# Changing a minibinder against a bacterial HIT domain-containing protein

The target is a HIT domain-containing protein from bacteria.

Target sequence: MPSVYTRIINGELPGRIVYSDEDTVALLTIAPIRPGHTLVVPRVEIDRWIDLPDDVQSALWLAAAKVGRAIDKAFQPRRVAVIVGGLEVPHTHVHLVPIDNEKQITFAAADHDPDPAALDEAAERIRAALS

Starting binder sequence: MNEREVLKKHAEILGKEYLLEVAMKVIFEIKSKEKGLEYLKENGFTEEEAEIFYDFAKKYPANVAQYLASQ

Backbone model:
């Protein structure tokens, strides 16, 4: 069965997509640790990032850098943290999290009931920074 | 009862997989609000809950669909 991310990428499920190229899509998470928390996802559905072919690796991390710079511009955090764990969805996804301290680098801080309007606003800010 | 409480309640009653199918019909297939509310009531929503769910799904489809597609 295709993952939730593949279904969003294929247009089968709605998502807040902020970046798309031939190999990679970025979208906001619905459970943000911080405003602007974004997922960078390869179109190829491979569970573990360390198992990605080299060309997919290159495309993924370059896209993550582009999106990370947009997050930096839009939110002006002290850092854009990178997290790859992703046991809940067996499809590689890179978390980009705008942080102001290292205690924010935890999924325990994720907001599972976010204001949806705030997610729309964050997506628009990232899109604007990429355009 | 807020949008998230209605969503969680009916996800427990119907299961996330079935409610996702219901939500996707409301979001993409059913063209009028009146028919959407009727469809939701046929699926066990009260009038008030159907109104809340319909409006939430139409305005924030990413949140509704991705919550229901999880797990």
């Amino acid at each position: 069965m295709p993952s939730v991310y593949t279904r969003i990428i294929n247009g089968e499920l709605p998502g807040r997509i902020v970046y798309s190229d031939e190999d990679t899509v970025a979208l906001l998470t619905i459970a943000p640790i911080r405003p602007g928390h974004t997922l960078v996802v390869p179109r190829v559905e491979i569970d573990r990032w360390i198992d990605l072919p080299d060309d997919v690796q290159s495309a993924l991390w370059l896209a993550a850098a582009k999106v990370g710079r947009a997050i930096d511009k839009a939110f002006q955090p002290r850092r854009v943290a990178v997290i790859v764990g992703g046991l809940e969805v067996p499809h590689t996804h890179v978390h980009l999290v705008p942080i102001d301290n290292e205690k924010q680098i935890t999924f325990a801080a994720a907001d599972h009931d976010p204001d949806p309007a705030a997610l729309d606003e964050a997506a628009e800010r990232i899109r604007a920074a990429l355009s | 009862m807020n949008e998230r409480e209605v969503l969680k309640k009916h996800a427990e009653i119907l299961g996330k997989e079935y409610l996702l199918e219901v939500a996707m019909k409301v979001i993409f297939e059913i063209k009028s609000k009146e028919k959407g509310l009727e469809y939701l009531k046929e699926n066990g929503f009260t009038e008030e809950e159907a109104e809340i769910f319909y409006d939430f799904a139409k305005k924030y489809p990413a949140n509704v669909a991705q919550y229901l597609a999880s797990q």

All structures and effects on binding described here are computed, and none has been measured.

## Round 1: Y to H at position 39

Changing the binder's Y to H at position 39 is computed to be unfavorable. This position lies in helix 3, and neither side chain keeps up a contact with the target, so the interface does not explain the result. The smaller, more polar histidine may support the binder's own fold less well. The starting design remains the best design so far.

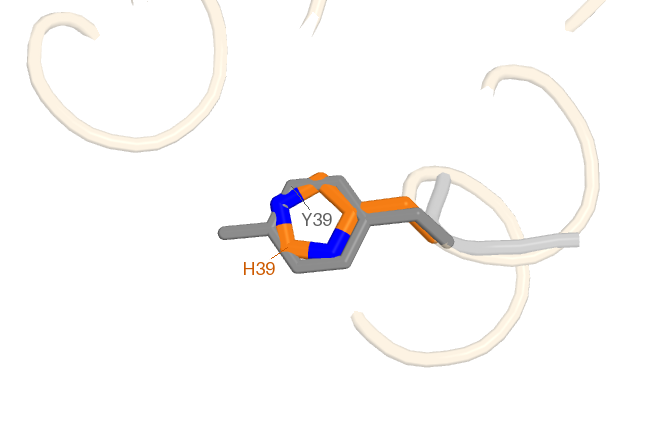
Y to H at binder position 39, with the old side chain in gray and the new one in orange; target residues, blue in these close-ups, are too far away to appear. Only one of the repeated predictions is pictured each time, with dashes for its possible hydrogen bonds; only those that persist from model to model count as bonds in the text.

## Round 2: L to Y at position 20

With L to Y at position 20, in the binder's helix 2, the design is far less likely to bind, by the model. L20 only grazes the target's R7 and L13, and with tyrosine there the model cannot place the binder reliably. A light contact need not mean spare room: a rigid ring with a polar hydroxyl may fit poorly where a leucine sits comfortably. L20 stays.

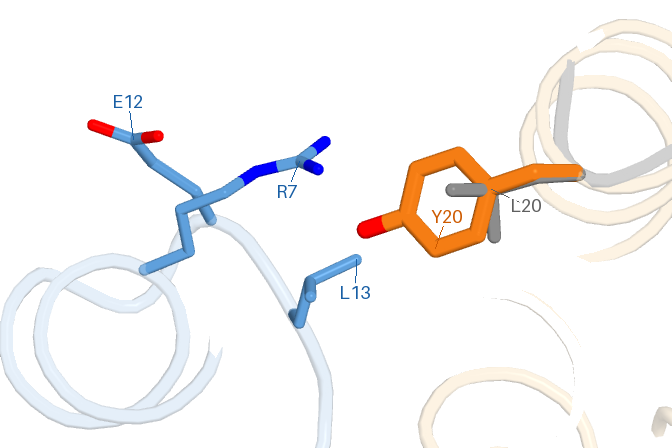
L to Y at position 20, laid onto the earlier design's pose, near the target's R7, E12 and L13.

## Round 3: N to F at position 63

N to F at position 63 is computed to be strongly unfavorable. From helix 5 of the binder, N63 makes a hydrogen bond to the target's R16 and rests against its P116. The phenylalanine variant has no dependable bound arrangement. Its ring cannot replace the hydrogen bond and needs much more space, and either difference could account for the loss. The asparagine is kept.

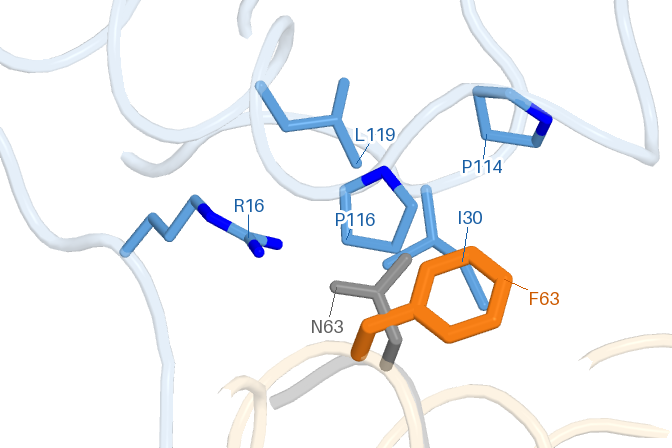
N to F at position 63, with target residues including R16, P114 and P116.

## Round 4: Y to I at position 60

The binder becomes much less likely to bind, by the model, after Y to I at position 60. Y60 sits in the loop just before helix 5 and lies against the target's P116 and A117. With isoleucine, the placement of the binder is uncertain. Aromatic rings often stack well on proline, and a short, branched side chain probably cannot cover the same surface. The change is dropped.

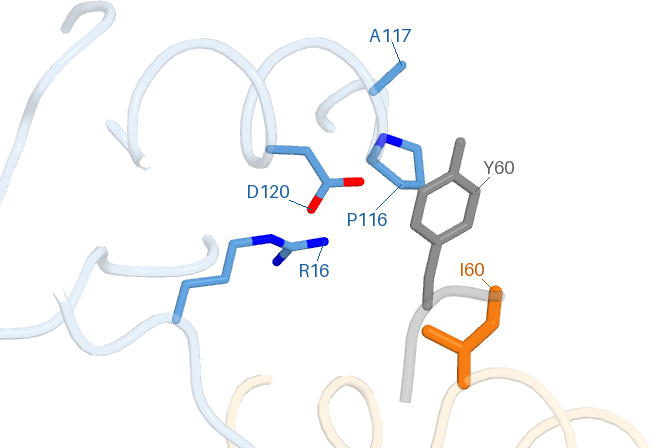
Y to I at position 60, beside the target's R16, P116, A117 and D120.

## Round 5: M to F at position 24

For M to F at position 24, the computed effect is highly unfavorable. M24, in the binder's helix 2, nestles against the target's L13 and P14, whereas the variant yields no trustworthy complex. Both side chains are hydrophobic, which suggests that shape is the difficulty. Methionine can bend around its neighbors, while phenylalanine needs room for a whole flat ring. M24 is retained.

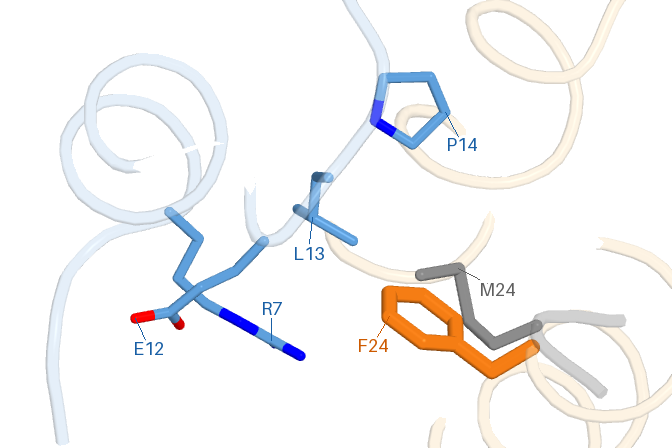
M to F at position 24, shown with the target's R7, E12, L13 and P14.

## Round 6: Q to I at position 66

Q to I at position 66 leaves the design far less likely to bind, by the model. Q66, in the binder's helix 5, has two roles: it lies against the target's I8 and I30, and it hydrogen-bonds to the backbone of the target's P14. With isoleucine, no convincing binding mode emerges. Although the neighbors are hydrophobic, isoleucine has no amide to satisfy that backbone, which is a plausible cause. Q66 stays.

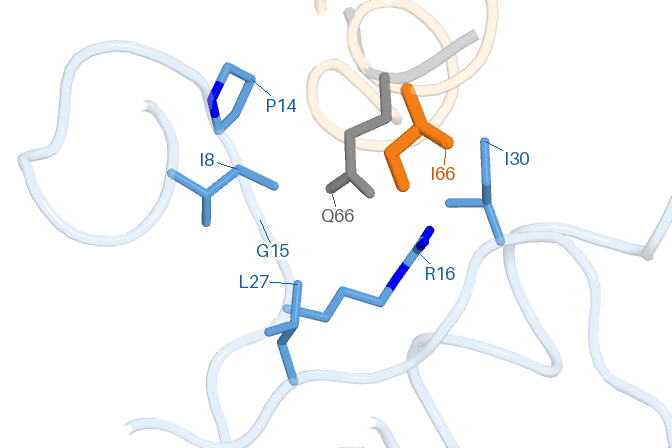
Q to I at position 66, laid onto the earlier design's pose, among target residues including I8, P14 and I30.

## Round 7: Y to M at position 60

Y to M at position 60 is computed to be very unfavorable. The binder's tyrosine covers the target's P116 and A117, but the methionine version cannot be positioned with any certainty. Methionine is longer and more flexible than the isoleucine of round 4, yet it fares poorly too. Together they suggest that hydrophobicity is not enough here, and that the ring, perhaps with its hydroxyl, matters. The tyrosine remains.

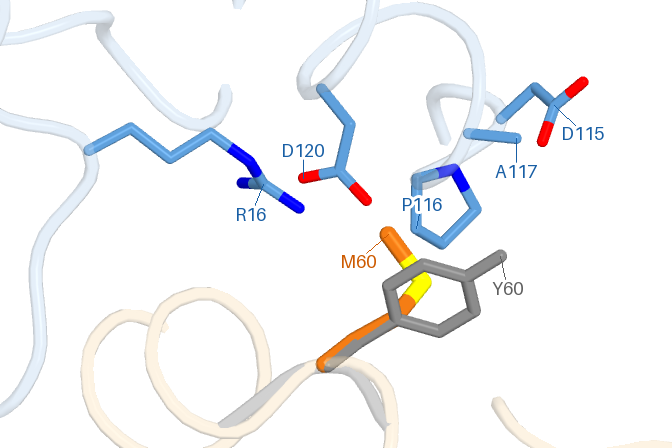
Y to M at position 60, laid onto the earlier design's pose, near the target's R16, P116, A117 and D120.

## Round 8: A to L at position 69

By the model, A to L at position 69 makes binding much less likely. A69, at the end of the binder's helix 5, brushes the target's V4 and L13. With leucine, the model finds no reliable way to seat the binder. The gap beside those hydrophobic residues may accommodate a methyl group and little more. The starting design is still the best design so far.

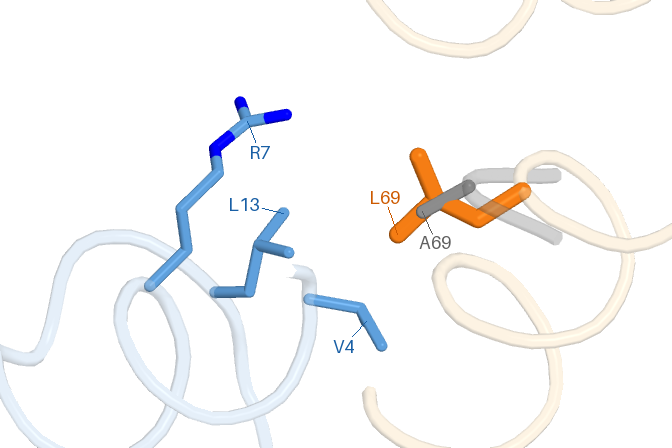
A to L at position 69, facing the target's V4, R7 and L13.

## Round 9: Q to Y at position 66

A large unfavorable effect is computed for Q to Y at position 66. The binder's glutamine reaches past the target's I8 and I30 to the backbone of P14, while the tyrosine variant has no well-defined place on the target. Tyrosine can form hydrogen bonds, but its hydroxyl sits at the far end of a bulky ring. Along with round 6, this suggests a need for a slender side chain with a polar group at the right distance. Q66 is kept.

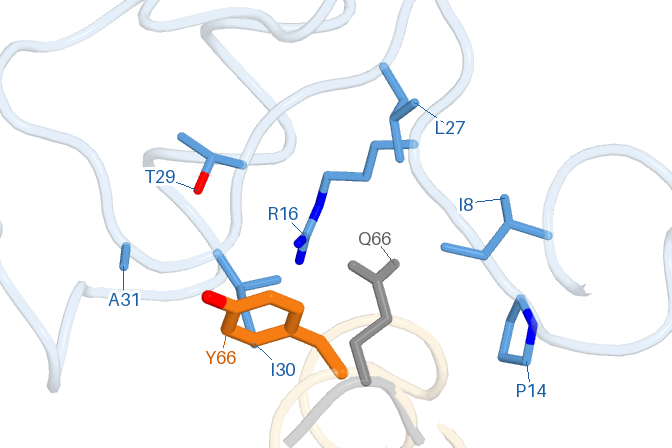
Q to Y at position 66, laid onto the earlier design's pose, with the target's I8, P14, L27 and I30 among the residues drawn.

## Round 10: E to K at position 3

E to K at position 3 is computed to be favorable. In the binder's helix 1, E3 has no lasting contact with the target, whereas K3 leans against the target's P116. Lysine's long hydrocarbon stem can lie along a proline ring. Reversing the charge may also help near the target's acidic D113, although no salt bridge from K3 appears. This variant becomes the best design so far.

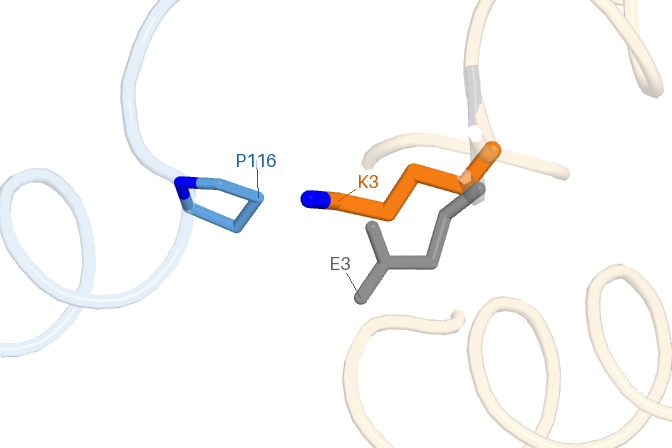
E to K at position 3, next to the target's P116.

## Round 11: Y to W at position 67

After Y to W at position 67, the design is less likely to bind, by the model. Both rings, projecting from the binder's helix 5, only skim the target's I30. Elsewhere, the binder's R4 gains a hydrogen bond to the backbone of the target's P114. These contacts do not explain the decline. Y67 stays, and the design with K3 carries on.

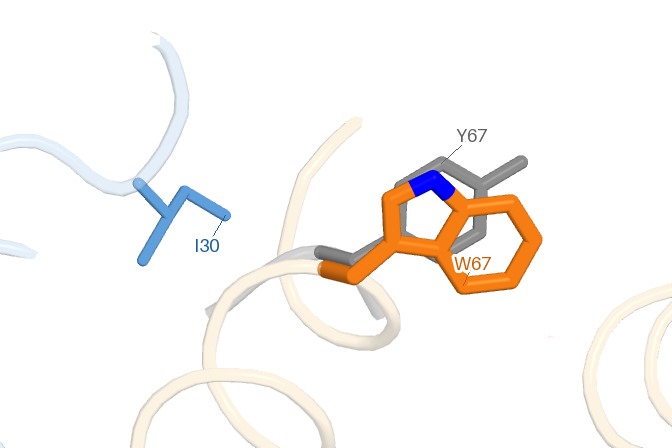
Y to W at position 67, near the target's I30.

## Round 12: S to L at position 70

The computed effect of S to L at position 70 is favorable. S70, in the binder's short tail after helix 5, makes no consistent contact, but L70 settles against the target's V4. The binder's Y60 also gains contact with the target's D120, while its L20 loses contact with the target's L13.

The likely benefit is that leucine covers a hydrophobic surface that serine leaves open. The contrast with round 8 suggests that the tail has room that neighboring position 69 lacks. The best design so far now carries K3 and L70.

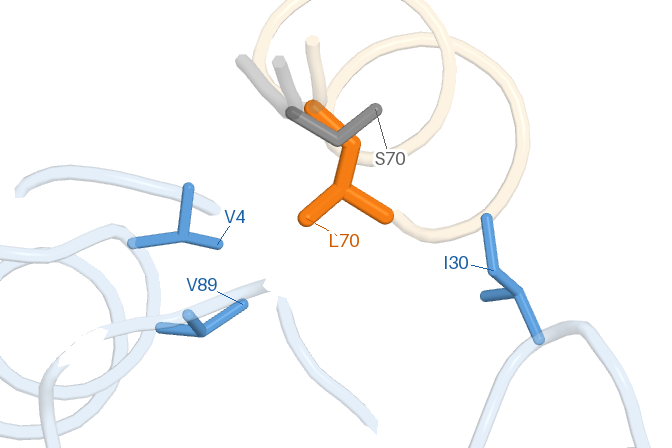
S to L at position 70, with the target's V4, I30 and V89.

## Round 13: K to L at position 3

K to L at position 3 is computed to be unfavorable. The binder's K3 touches the target's P116, and leucine fails to maintain that contact. Next door, the binder's R4 loses both its packing and its salt bridge with the target's D113. Since neither glutamate nor leucine holds on to P116, lysine's reach, its positive charge or both seem to be what suits this position. K3 is retained.

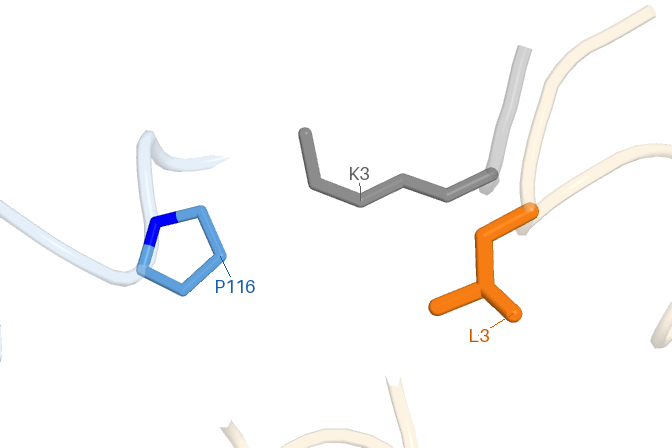
K to L at position 3, shown with the target's P116.

## Round 14: A to G at position 65

With A to G at position 65, the design is about as likely to bind as before, by the model. A65, in the binder's helix 5, sits against the target's P14, whereas glycine only just reaches the target's L13. The binder's R4 picks up a hydrogen bond to the backbone of the target's P114. The alanine's methyl group may contribute little, or the new bond may offset its loss. A65 stays.

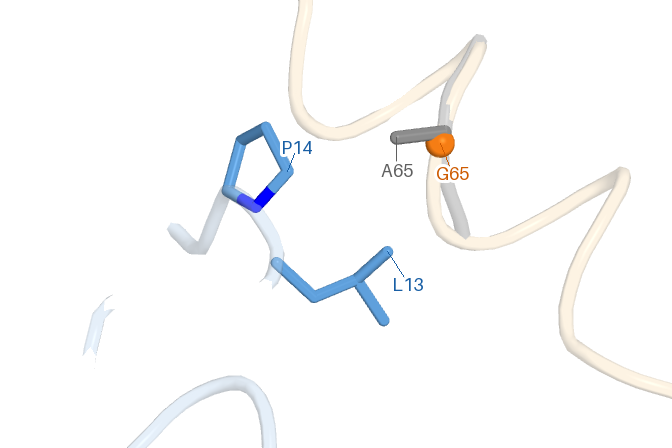
A to G at position 65, beside the target's L13 and P14.

## Round 15: R to M at position 4

R to M at position 4 makes the design more likely to bind, by the model. R4, in the binder's helix 1, lies against the target's D113 and forms a salt bridge with it. M4 keeps the close contact without the charge pairing.

The contacts alone do not explain the gain. One possibility is that an exposed salt bridge adds little, because water competes for both charges, while methionine covers the surface at a lower cost in shed water. The best design so far now has K3, M4 and L70.

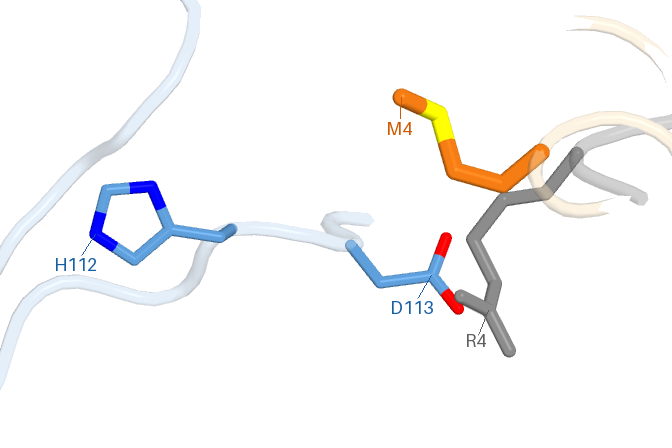
R to M at position 4, next to the target's H112 and D113.

## Round 16: Y to W at position 67

In the design that now includes M4 and L70, Y to W at position 67 is computed to be roughly neutral. The binder's tyrosine has only glancing contact with the target's I30, and tryptophan now presses against it more fully. However, the binder's Y60 loses contact with the target's D120, so the two effects may cancel. Comparison with round 11 shows that a change's computed effect can depend on the rest of the sequence. Y67 remains.

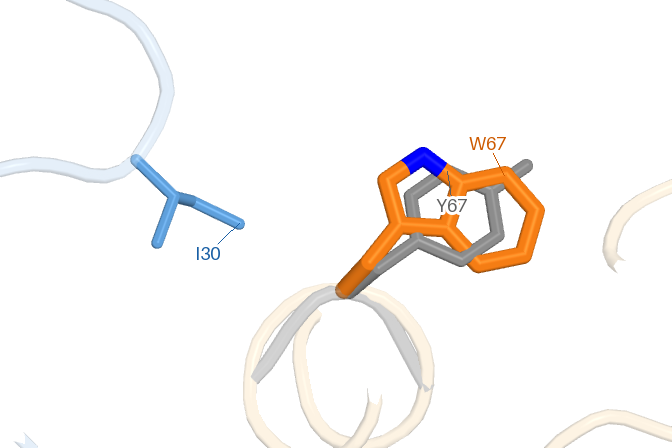
Y to W at position 67, shown with the target's I30.

## Round 17: L to M at position 20

The model makes binding less likely after L to M at position 20. In the current design, the binder's L20 is in contact with the target's L13, and methionine is as well. One helical turn away, though, the binder's M24 loses contact with the target's P14. Taken with the tyrosine of round 2, this suggests that leucine's compact shape helps helix 2 sit properly on the target. L20 is kept.

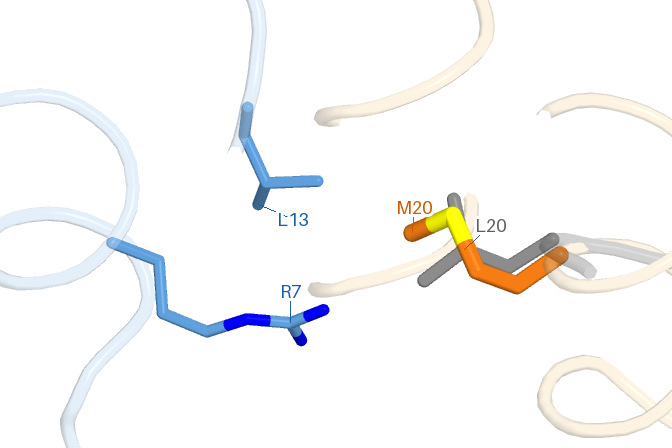
L to M at position 20, near the target's R7 and L13.

## Round 18: Y to F at position 67

Y to F at position 67 is computed to make essentially no difference. With or without its hydroxyl, the binder's ring makes only slight contact with the target's I30. The hydroxyl therefore appears to add little, and the change is not adopted.

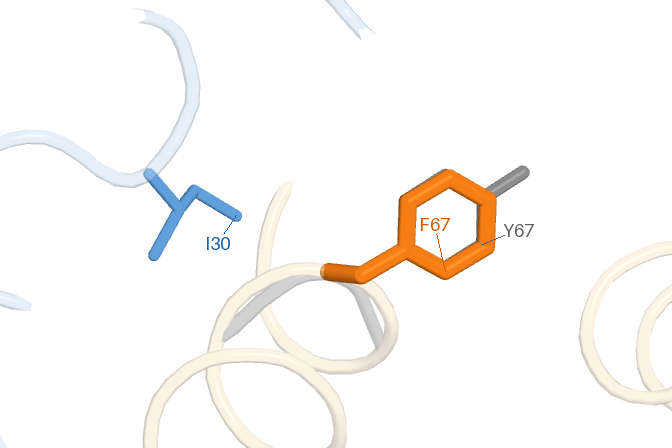
Y to F at position 67, beside the target's I30.

## The final design

The best design overall is the one from round 15. It combines E to K at position 3, R to M at position 4 and S to L at position 70. By the model, it is far more likely to bind than the starting design, and its interface is predicted with confidence.

Final binder sequence: MNKMEVLKKHAEILGKEYLLEVAMKVIFEIKSKEKGLEYLKENGFTEEEAEIFYDFAKKYPANVAQYLALQ

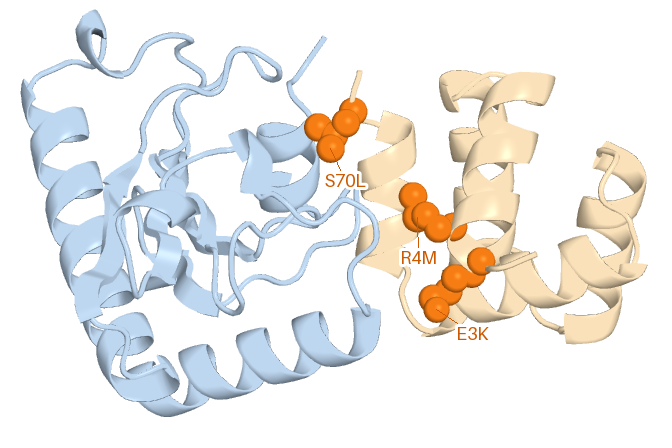
The whole final complex, with the target in pale blue, the binder in pale orange and the side chains that differ from the start as orange spheres.

## What this target wants from a binder

The predictions favor a close fit around the target's loop from L13 to R16. The binder's L20, M24 and F28 cover L13 and P14 from helix 2, while P61, A62 and A65 meet P14, G15 and R16 from helix 5. Leucine is preferred at position 20 and flexible methionine at 24. F28, P61 and A62 are never varied, so their importance is inferred from contacts alone.

The model also favors keeping the binder's amide side chains: N63 for its hydrogen bond to the target's R16, and Q66 for its bond to the backbone of P14 between contacts with I8 and I30. Position 60 prefers tyrosine, spread over the target's P116, A117 and D120.

The computed gains come from the two ends of the binder: a long, positive lysine at position 3 against the target's P116, methionine at 4 against D113, and leucine at 70 against V4, which the small A69 also touches. Position 65 tolerates glycine, and in the final design position 67 accepts other aromatic rings, all without predicted benefit.

The predictions argue against aromatic rings at binder positions 20, 24, 63 and 66, isoleucine at 66, aliphatic replacements for Y60, and added bulk at 69. Even away from the target, they favor tyrosine over histidine at position 39.